Biochemist: What surface does this 65-residue minibinder cover?

Structural biologist: A hydrophobic patch of β-sheet, ringed by loops and charges, on the molybdopterin synthase sulfur carrier subunit of a gammaproteobacterium. All structures and outcomes here are computed, not measured.

Biochemist: The target is MTASSMTVQVKFFASLRETLGTSQISLTVPFESTVDMLLEKIQETYGRDNPLIDIRNVRVAVNQQIVEFDEAIRQDDEIAIFPPITGG

The starting binder is SRREEIREILRELRKEYRRLARELDRRRKSGSSADDRAEIEATAEILRDIARFIAAFERQLEEMS

Structure prediction before any mutation:
């Protein structure tokens, strides 16, 4: 079965923007993907060439609301990723 | 706590905003080429995004109190 996919826009803020060297990317993910599936795709795409990226500790907002990693995402969602808590 | 998470994010966003605003000011003073204009516009767009998130998170903290 050919799975539907969607292209989502992901914005990076604060020190994460600096570490990745970009403020926004486009990613193709399967329809009905969750935040953790999106984060795995980012790690796969960027971690291969940048081993200092640790996507496991980030904070994610969907439509300006901080969400848990099991939250489902949609193509029109504004997805923002923030660096982990400083000091912890 | 969700409040503490939002406060921490706000602290980082405010720091980033101040840093980029100073960078934008420096770029505006030092150049006027097409490349400079493009970089200025890109930085300004990032600042607008940061400002939107700061306002949204400040509103959310207020609603939690």
């Amino acid at each position: 079965m050919t799975a539907s996919s969607m292209t989502v826009q992901v914005k990076f803020f604060a020190s994460l923007r600096e570490t990745l060297g970009t403020s926004q990317i486009s990613l193709t993910v399967p329809f009905e993907s969750t935040v953790d599936m999106l984060l795995e795709k980012i790690q796969e795409t960027y971690g291969r060439d940048n081993p200092l990226i640790d996507i496991r500790n980030v904070r994610v907002a969907v439509n300006q609301q901080i969400v848990e990693f099991d939250e489902a995402i949609r193509q029109d969602d504004e997805i923002a990723i923030f660096p982990p808590i400083t000091g912890g | 706590s969700r409040r503490e998470e939002i406060r921490e994010i706000l602290r980082e966003l405010r720091k980033e905003y101040r840093r980029l605003a100073r960078e934008l000011d420096r770029r505006r003073k030092s150049g006027s080429s097409a490349d400079d204009r493009a970089e200025i516009e890109a930085t300004a767009e990032i600042l607008r995004d940061i400002a939107r998130f700061i306002a949204a998170f400040e509103r959310q903290l207020e609603e939690m109190s």

Swaps are in the binder, their contact partners are in the target, and each mutant builds on the running best, initially the start.

Could Glu16→Asn/Arg19→Val/Leu20→Tyr cost the binder some grip? Glu16 pairs with target Arg17 and bonds to Ala14's backbone, Arg19 pairs with Glu18, and Leu20 touches Arg17.

Structural biologist: Yes, the predicted grip loosens. Asn16 hydrogen-bonds to Ala14 and Arg17, and Tyr20 still touches Arg17, but both salt bridges vanish, probably explaining the loss.

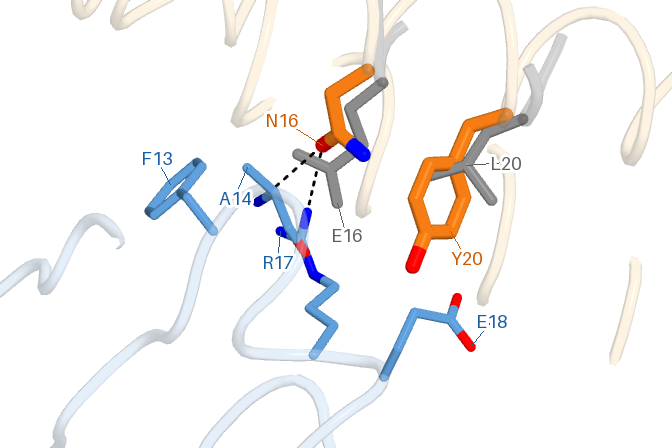
Glu16→Asn/Leu20→Tyr near target Ala14 and Arg17, with old side chains gray, new ones orange and target residues blue. Only one of the repeated predictions is pictured each time, with dashes for its possible hydrogen bonds; a bond that most other predictions lack is treated as absent in the text.

Biochemist: Glu5 pairs with target Arg59, Leu20 touches Arg17, and Ile46 touches Arg17 and Ser23. How would Glu5→Gln/Leu20→Ser/Ile46→Gly change the interaction?

Structural biologist: It would weaken it, by prediction. Neutral Gln5 only rests against Arg59, the smaller residues largely abandon Arg17, and binder Arg2 loses Glu68. Glycine may also destabilize the helix.

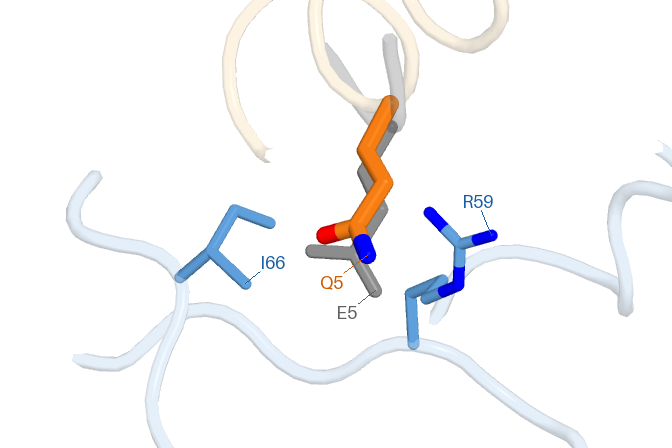
Glu5→Gln beside target Arg59 and Ile66.

Biochemist: Glu8 touches target Ile85, Arg19 pairs with Glu18, and Arg52 with Glu78. Does Glu8→Arg/Arg19→Pro/Arg52→Leu improve binding?

Structural biologist: No, predicted binding is worse. Arg8 keeps Ile85, but both salt bridges go, and proline probably strains the first helix.

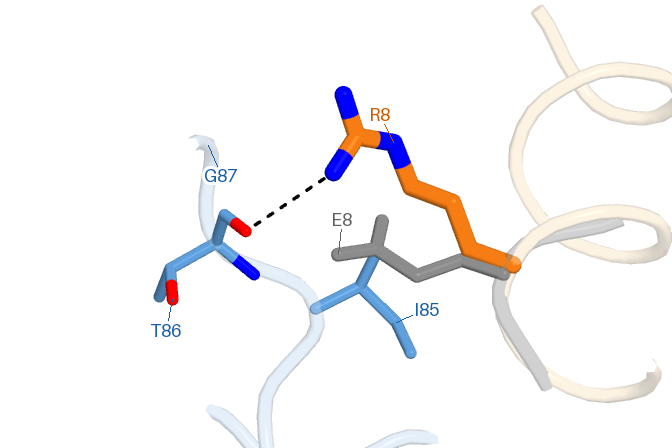
Glu8→Arg beside target Ile85.

Biochemist: Arg2 engages target Ile66 and Glu68, while Glu5, Glu8 and Ala56 meet Arg59, Ile85 and Gln64, respectively. Is binding diminished in Arg2→Lys/Glu5→Pro/Glu8→Asn/Ala56→Leu?

Structural biologist: Yes, greatly diminished in the model. Asn8 and Leu56 keep their partners, but Lys2 disengages and Pro5 only grazes Arg59, likely loosening this end of the helix.

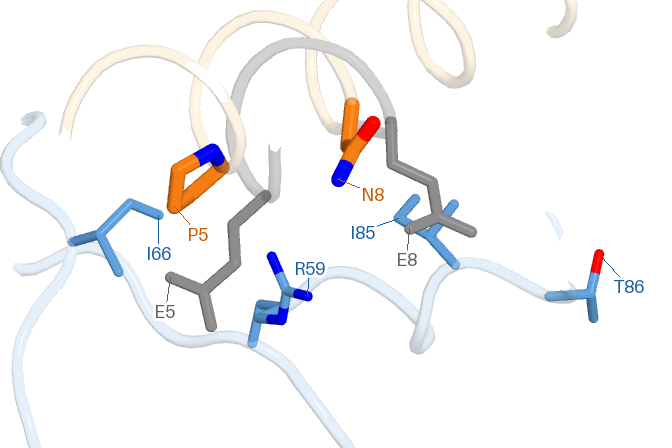
Glu8→Asn/Glu5→Pro near target Arg59 and Ile85.

Biochemist: Glu5 pairs with target Arg59, Ile46 touches Arg17 and Ser23, Asp49 meets Lys11 and Phe13, and Ala56 touches Gln64. Is binding better after Glu5→Lys/Ile46→Val/Asp49→Ser/Ala56→Lys, or not?

Structural biologist: It's predicted to be far worse, with no reliable placement of the binder. Losing Asp49's attraction to Lys11 might contribute, but no swap can be singled out.

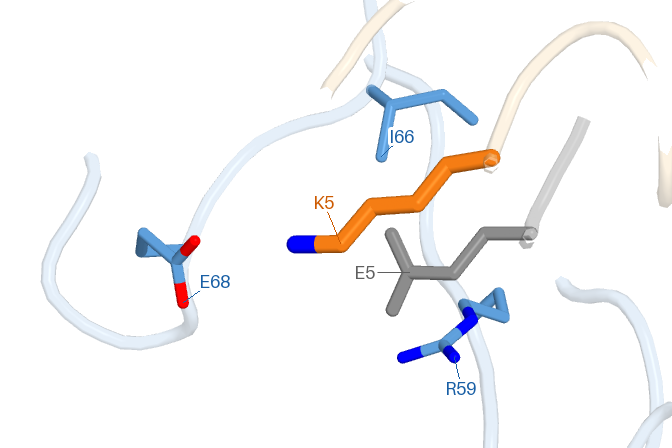
Glu5→Lys near target Arg59 and Glu68.

Biochemist: Tighter or looser after Asp25→Ala/Asp36→Ile/Ile46→Asn/Phe53→Tyr? The aspartates have no partners, Ile46 touches target Arg17 and Ser23, and Phe53 nestles among Phe13, Gln64, Glu78, Ala80 and Phe82.

Structural biologist: Neither, really, as computed, so the start stays. Tyr53 keeps the ring's packing and hydrogen-bonds to Glu78, while Asn46 bonds to Ser23. The new bonds may merely replace bonds to water.

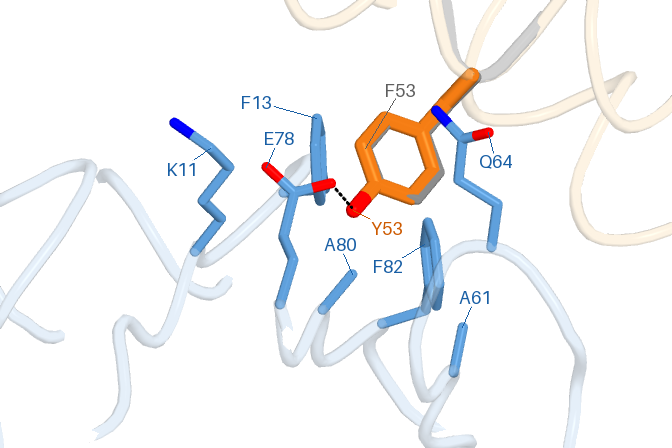
Phe53→Tyr among target Phe13, Glu78 and Phe82.

Biochemist: Glu12 has no steady partner, Glu16 holds target Ala14 and Arg17, and Arg19 pairs with Glu18. Could Glu12→Met/Glu16→Pro/Arg19→Ala cost some grip?

Structural biologist: Yes, the modelled grip loosens. Met12 reaches Ala14 and Pro83, but the lost salt bridges and a mid-helix proline probably outweigh that.

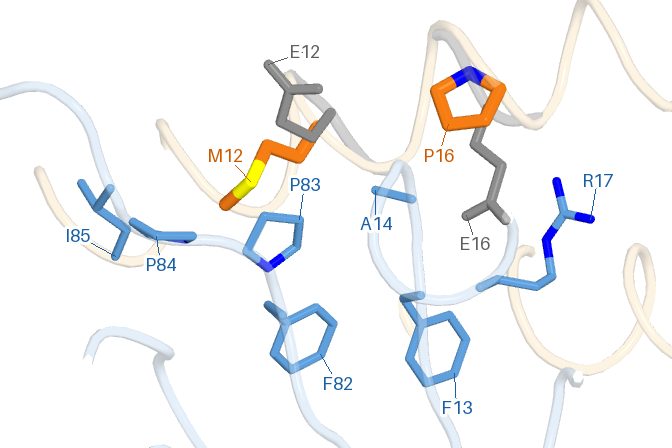
Glu12→Met/Glu16→Pro near target Ala14, Arg17 and Pro83.

Biochemist: Leu20 touches target Arg17, Ile50 touches Phe13, Ala56 touches Gln64, and Phe57 lies against Ile66 and Phe82. What would Leu20→Phe/Ile50→Gln/Ala56→Val/Phe57→Tyr do to the interaction?

Structural biologist: Weaken it sharply, the prediction says. Tyr57 trades its hydrophobic contacts for a bond to Gln64's backbone, and Gln50 puts an amide against Phe13. Both plausibly suit this greasy patch poorly.

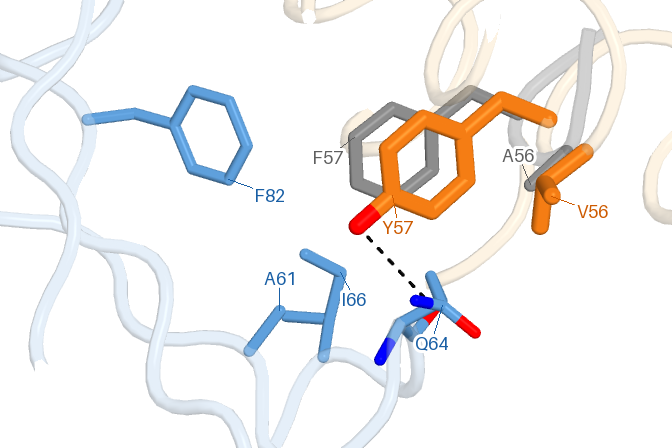
Phe57→Tyr/Ala56→Val near target Gln64, Ile66 and Phe82.

Biochemist: Arg2 engages target Ile66 and Glu68, Leu13 contacts Phe13 and Phe82, Leu20 touches Arg17, and Gln60 bonds to Gln64's backbone. Does Arg2→Lys/Leu13→Trp/Leu20→Asp/Gln60→Leu bind better?

Structural biologist: No, predicted binding is far worse, and no dependable complex emerges. Tryptophan may be too bulky for Leu13's place, though that is a guess.

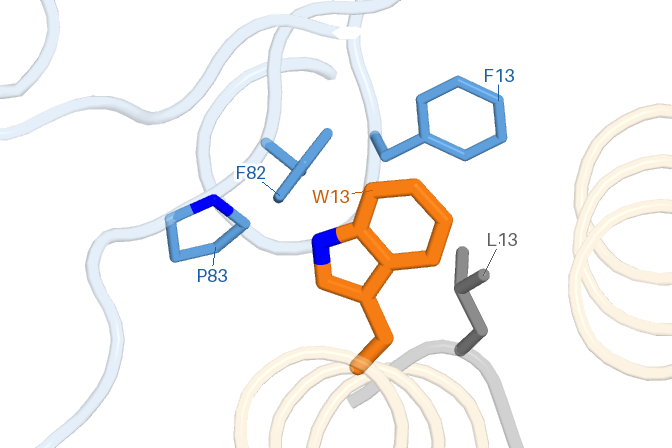
Leu13→Trp beside target Phe13 and Phe82.

Biochemist: Ile9 contacts target Arg59, Ile66 and Phe82, Glu12 has no partner, and Ile50 touches Phe13. Is binding diminished in Ile9→Val/Glu12→Val/Ile50→Val?

Structural biologist: No, it is predicted to be enhanced, making this the running best. Val9 and Val50 keep their partners, Val12 gains Pro83 and Ile85, and binder Glu8 takes over Glu5's salt bridge to Arg59. Covering that nonpolar loop may help, though no swap is isolated.

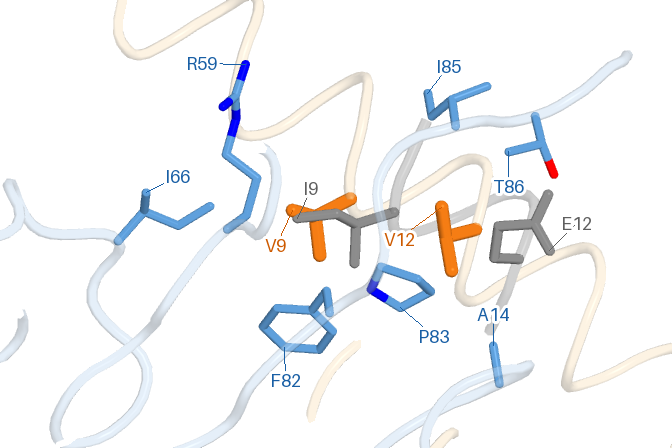
Ile9→Val/Glu12→Val near target Phe82, Pro83 and Ile85.

Biochemist: Val9 contacts target Arg59, Ile66 and Phe82, Ile46 touches Arg17 and Ser23, Val50 touches Phe13, and Phe53 sits centrally on the sheet. Is Val9→Trp/Ile46→Tyr/Val50→Glu/Phe53→Asn better, or not?

Structural biologist: Far worse, as modelled. Trp9 and Tyr46 add backbone hydrogen bonds, but Asn53 keeps only Phe82, Glu50 puts charge against Phe13, and binder Val12 loses its contacts. Polar bonds apparently cannot replace the central packing.

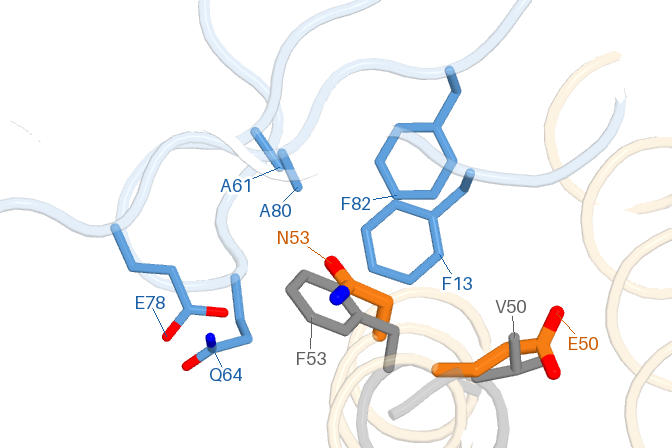
Phe53→Asn/Val50→Glu near target Phe13 and Phe82.

Biochemist: Leu20 now grazes target Arg17, Asp49 pairs with Lys11, and Phe53 and Phe57 both contact Phe82 and its neighbours. Tighter or looser after Leu20→Trp/Asp49→Trp/Phe53→Leu/Phe57→Ser?

Structural biologist: Much looser, by prediction, with no trustworthy binding arrangement. Removing both central rings and Lys11's partner probably dismantles too much.

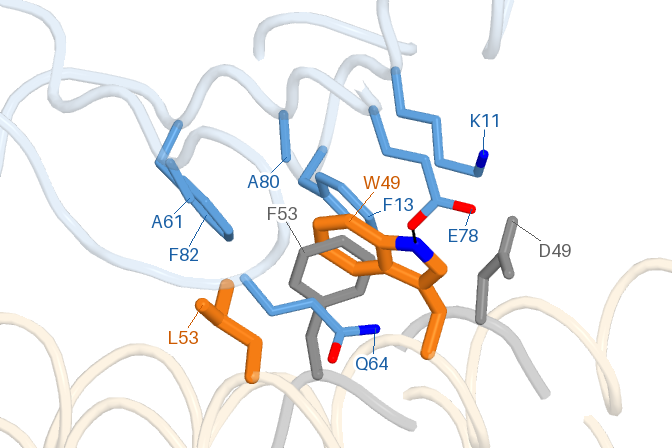
Phe53→Leu/Asp49→Trp near target Lys11, Phe13 and Phe82.

Biochemist: Glu5 now touches target Arg59 near like-charged Glu68, and Lys15 has no partner. Glu16 meets Ala14 and Arg17 near like-charged Glu18, and Phe53 lies on the sheet. Could Glu5→Lys/Lys15→Arg/Glu16→Asp/Phe53→Tyr cost some grip?

Structural biologist: No, the predicted grip tightens, and this becomes the running best. Lys5 pairs with Glu68 and touches Ile66. Shorter Asp16 keeps Arg17, bonds to Ala14's backbone and avoids Glu18. Tyr53 bonds to Glu78, while Arg15 stays free. Tyr53 brought no gain in its earlier company, so better charge matching may matter more. Lys5 appeared in a much weaker mutant too, so context counts.

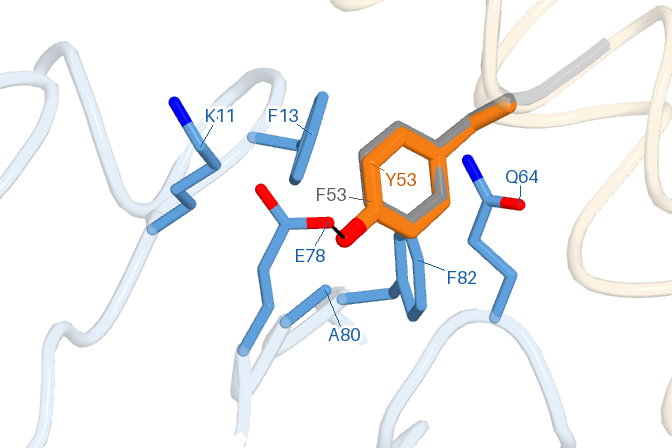
Phe53→Tyr near target Phe13, Glu78 and Phe82.

Biochemist: Val9 contacts target Arg59, Ile66 and Phe82, Asp16 holds Ala14 and Arg17, and Phe57 touches Gln64, Ile66 and Phe82. How would Val9→Ile/Asp16→Glu/Phe57→Leu change things?

Structural biologist: It would greatly weaken predicted binding. Ile9 keeps its partners, Glu16 again nears Glu18, and Leu57 retains only Ile66. The first two restore starting residues, so I chiefly suspect the lost ring.

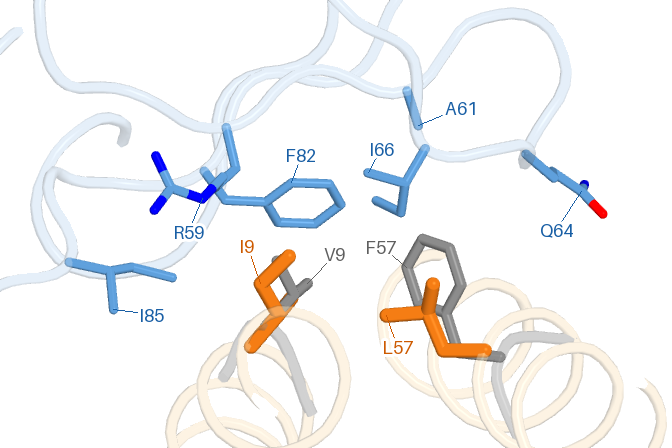
Val9→Ile/Phe57→Leu near target Ile66 and Phe82.

Biochemist: Arg2 now bonds to target Gln65, Glu8 pairs with Arg59, Phe57 touches Gln64, Ile66 and Phe82, and Gln60 bonds to Gln64's backbone. Does Arg2→Met/Glu8→Lys/Phe57→His/Gln60→Ser bind better?

Structural biologist: No, far worse in the model. Met2 and His57 touch only Ile66, Ser60 lets go, and Lys8 brings positive charge near Arg59. Repulsion and lost packing likely combine.

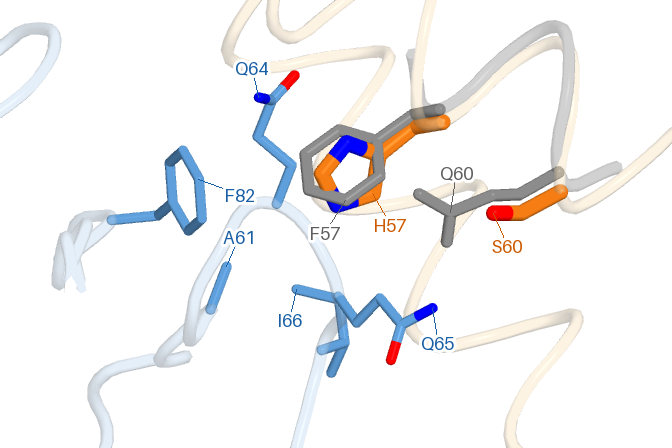
Phe57→His/Gln60→Ser near target Gln64, Ile66 and Phe82.

Biochemist: Is binding diminished in Arg27→Leu/Glu41→Ala/Ile46→Asn/Ser65→Ala? Of these, only Ile46 touches the target, at Arg17 and Ser23.

Structural biologist: No, predicted binding is about the same, and the running best stays. Asn46 gives up Arg17 but bonds to Ser23, perhaps an even trade.

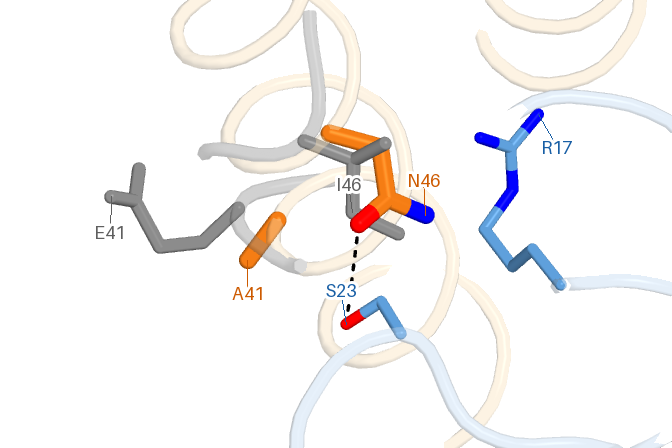
Ile46→Asn/Glu41→Ala, with target Arg17 and Ser23.

Biochemist: Which design is best overall?

Structural biologist: The one carrying Glu5→Lys/Ile9→Val/Glu12→Val/Lys15→Arg/Glu16→Asp/Ile50→Val/Phe53→Tyr, predicted to bind better than the start: SRREKIREVLRVLRRDYRRLARELDRRRKSGSSADDRAEIEATAEILRDVARYIAAFERQLEEMS

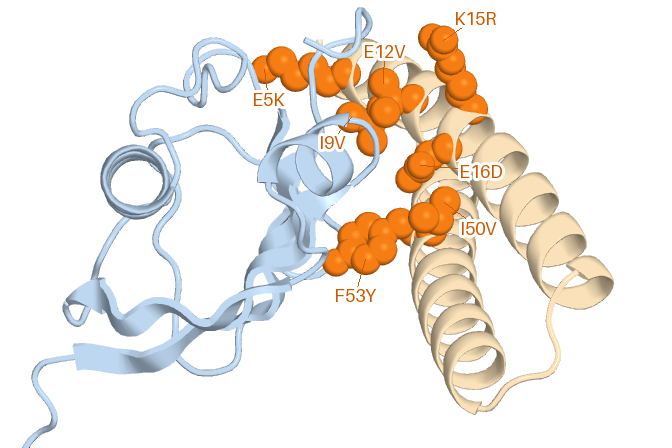
The final complex, with the target pale blue, the binder pale orange and changed side chains as orange spheres.

Biochemist: So what does this target want?

Structural biologist: The predictions favor a hydrophobic centre over target Phe13, Ile66 and Phe82: Phe or Tyr at binder position 53, Phe at 57, and aliphatic residues at 9, 13 and 50, with Val12 covering target Pro83 and Ile85. Every mutant replacing Phe57 fares far worse, though always alongside other swaps.

Around the rim they favor complementary charge: binder Lys5 for target Glu68, Glu8 for Arg59, Asp16 for Arg17, Asp49 for Lys11 and Arg52 for Glu78, with Gln60 bonding to the target backbone. Position 46 tolerates Ile or Asn. They argue against helical prolines, tryptophan or polar replacements at the aliphatic positions, and giving up the central rings.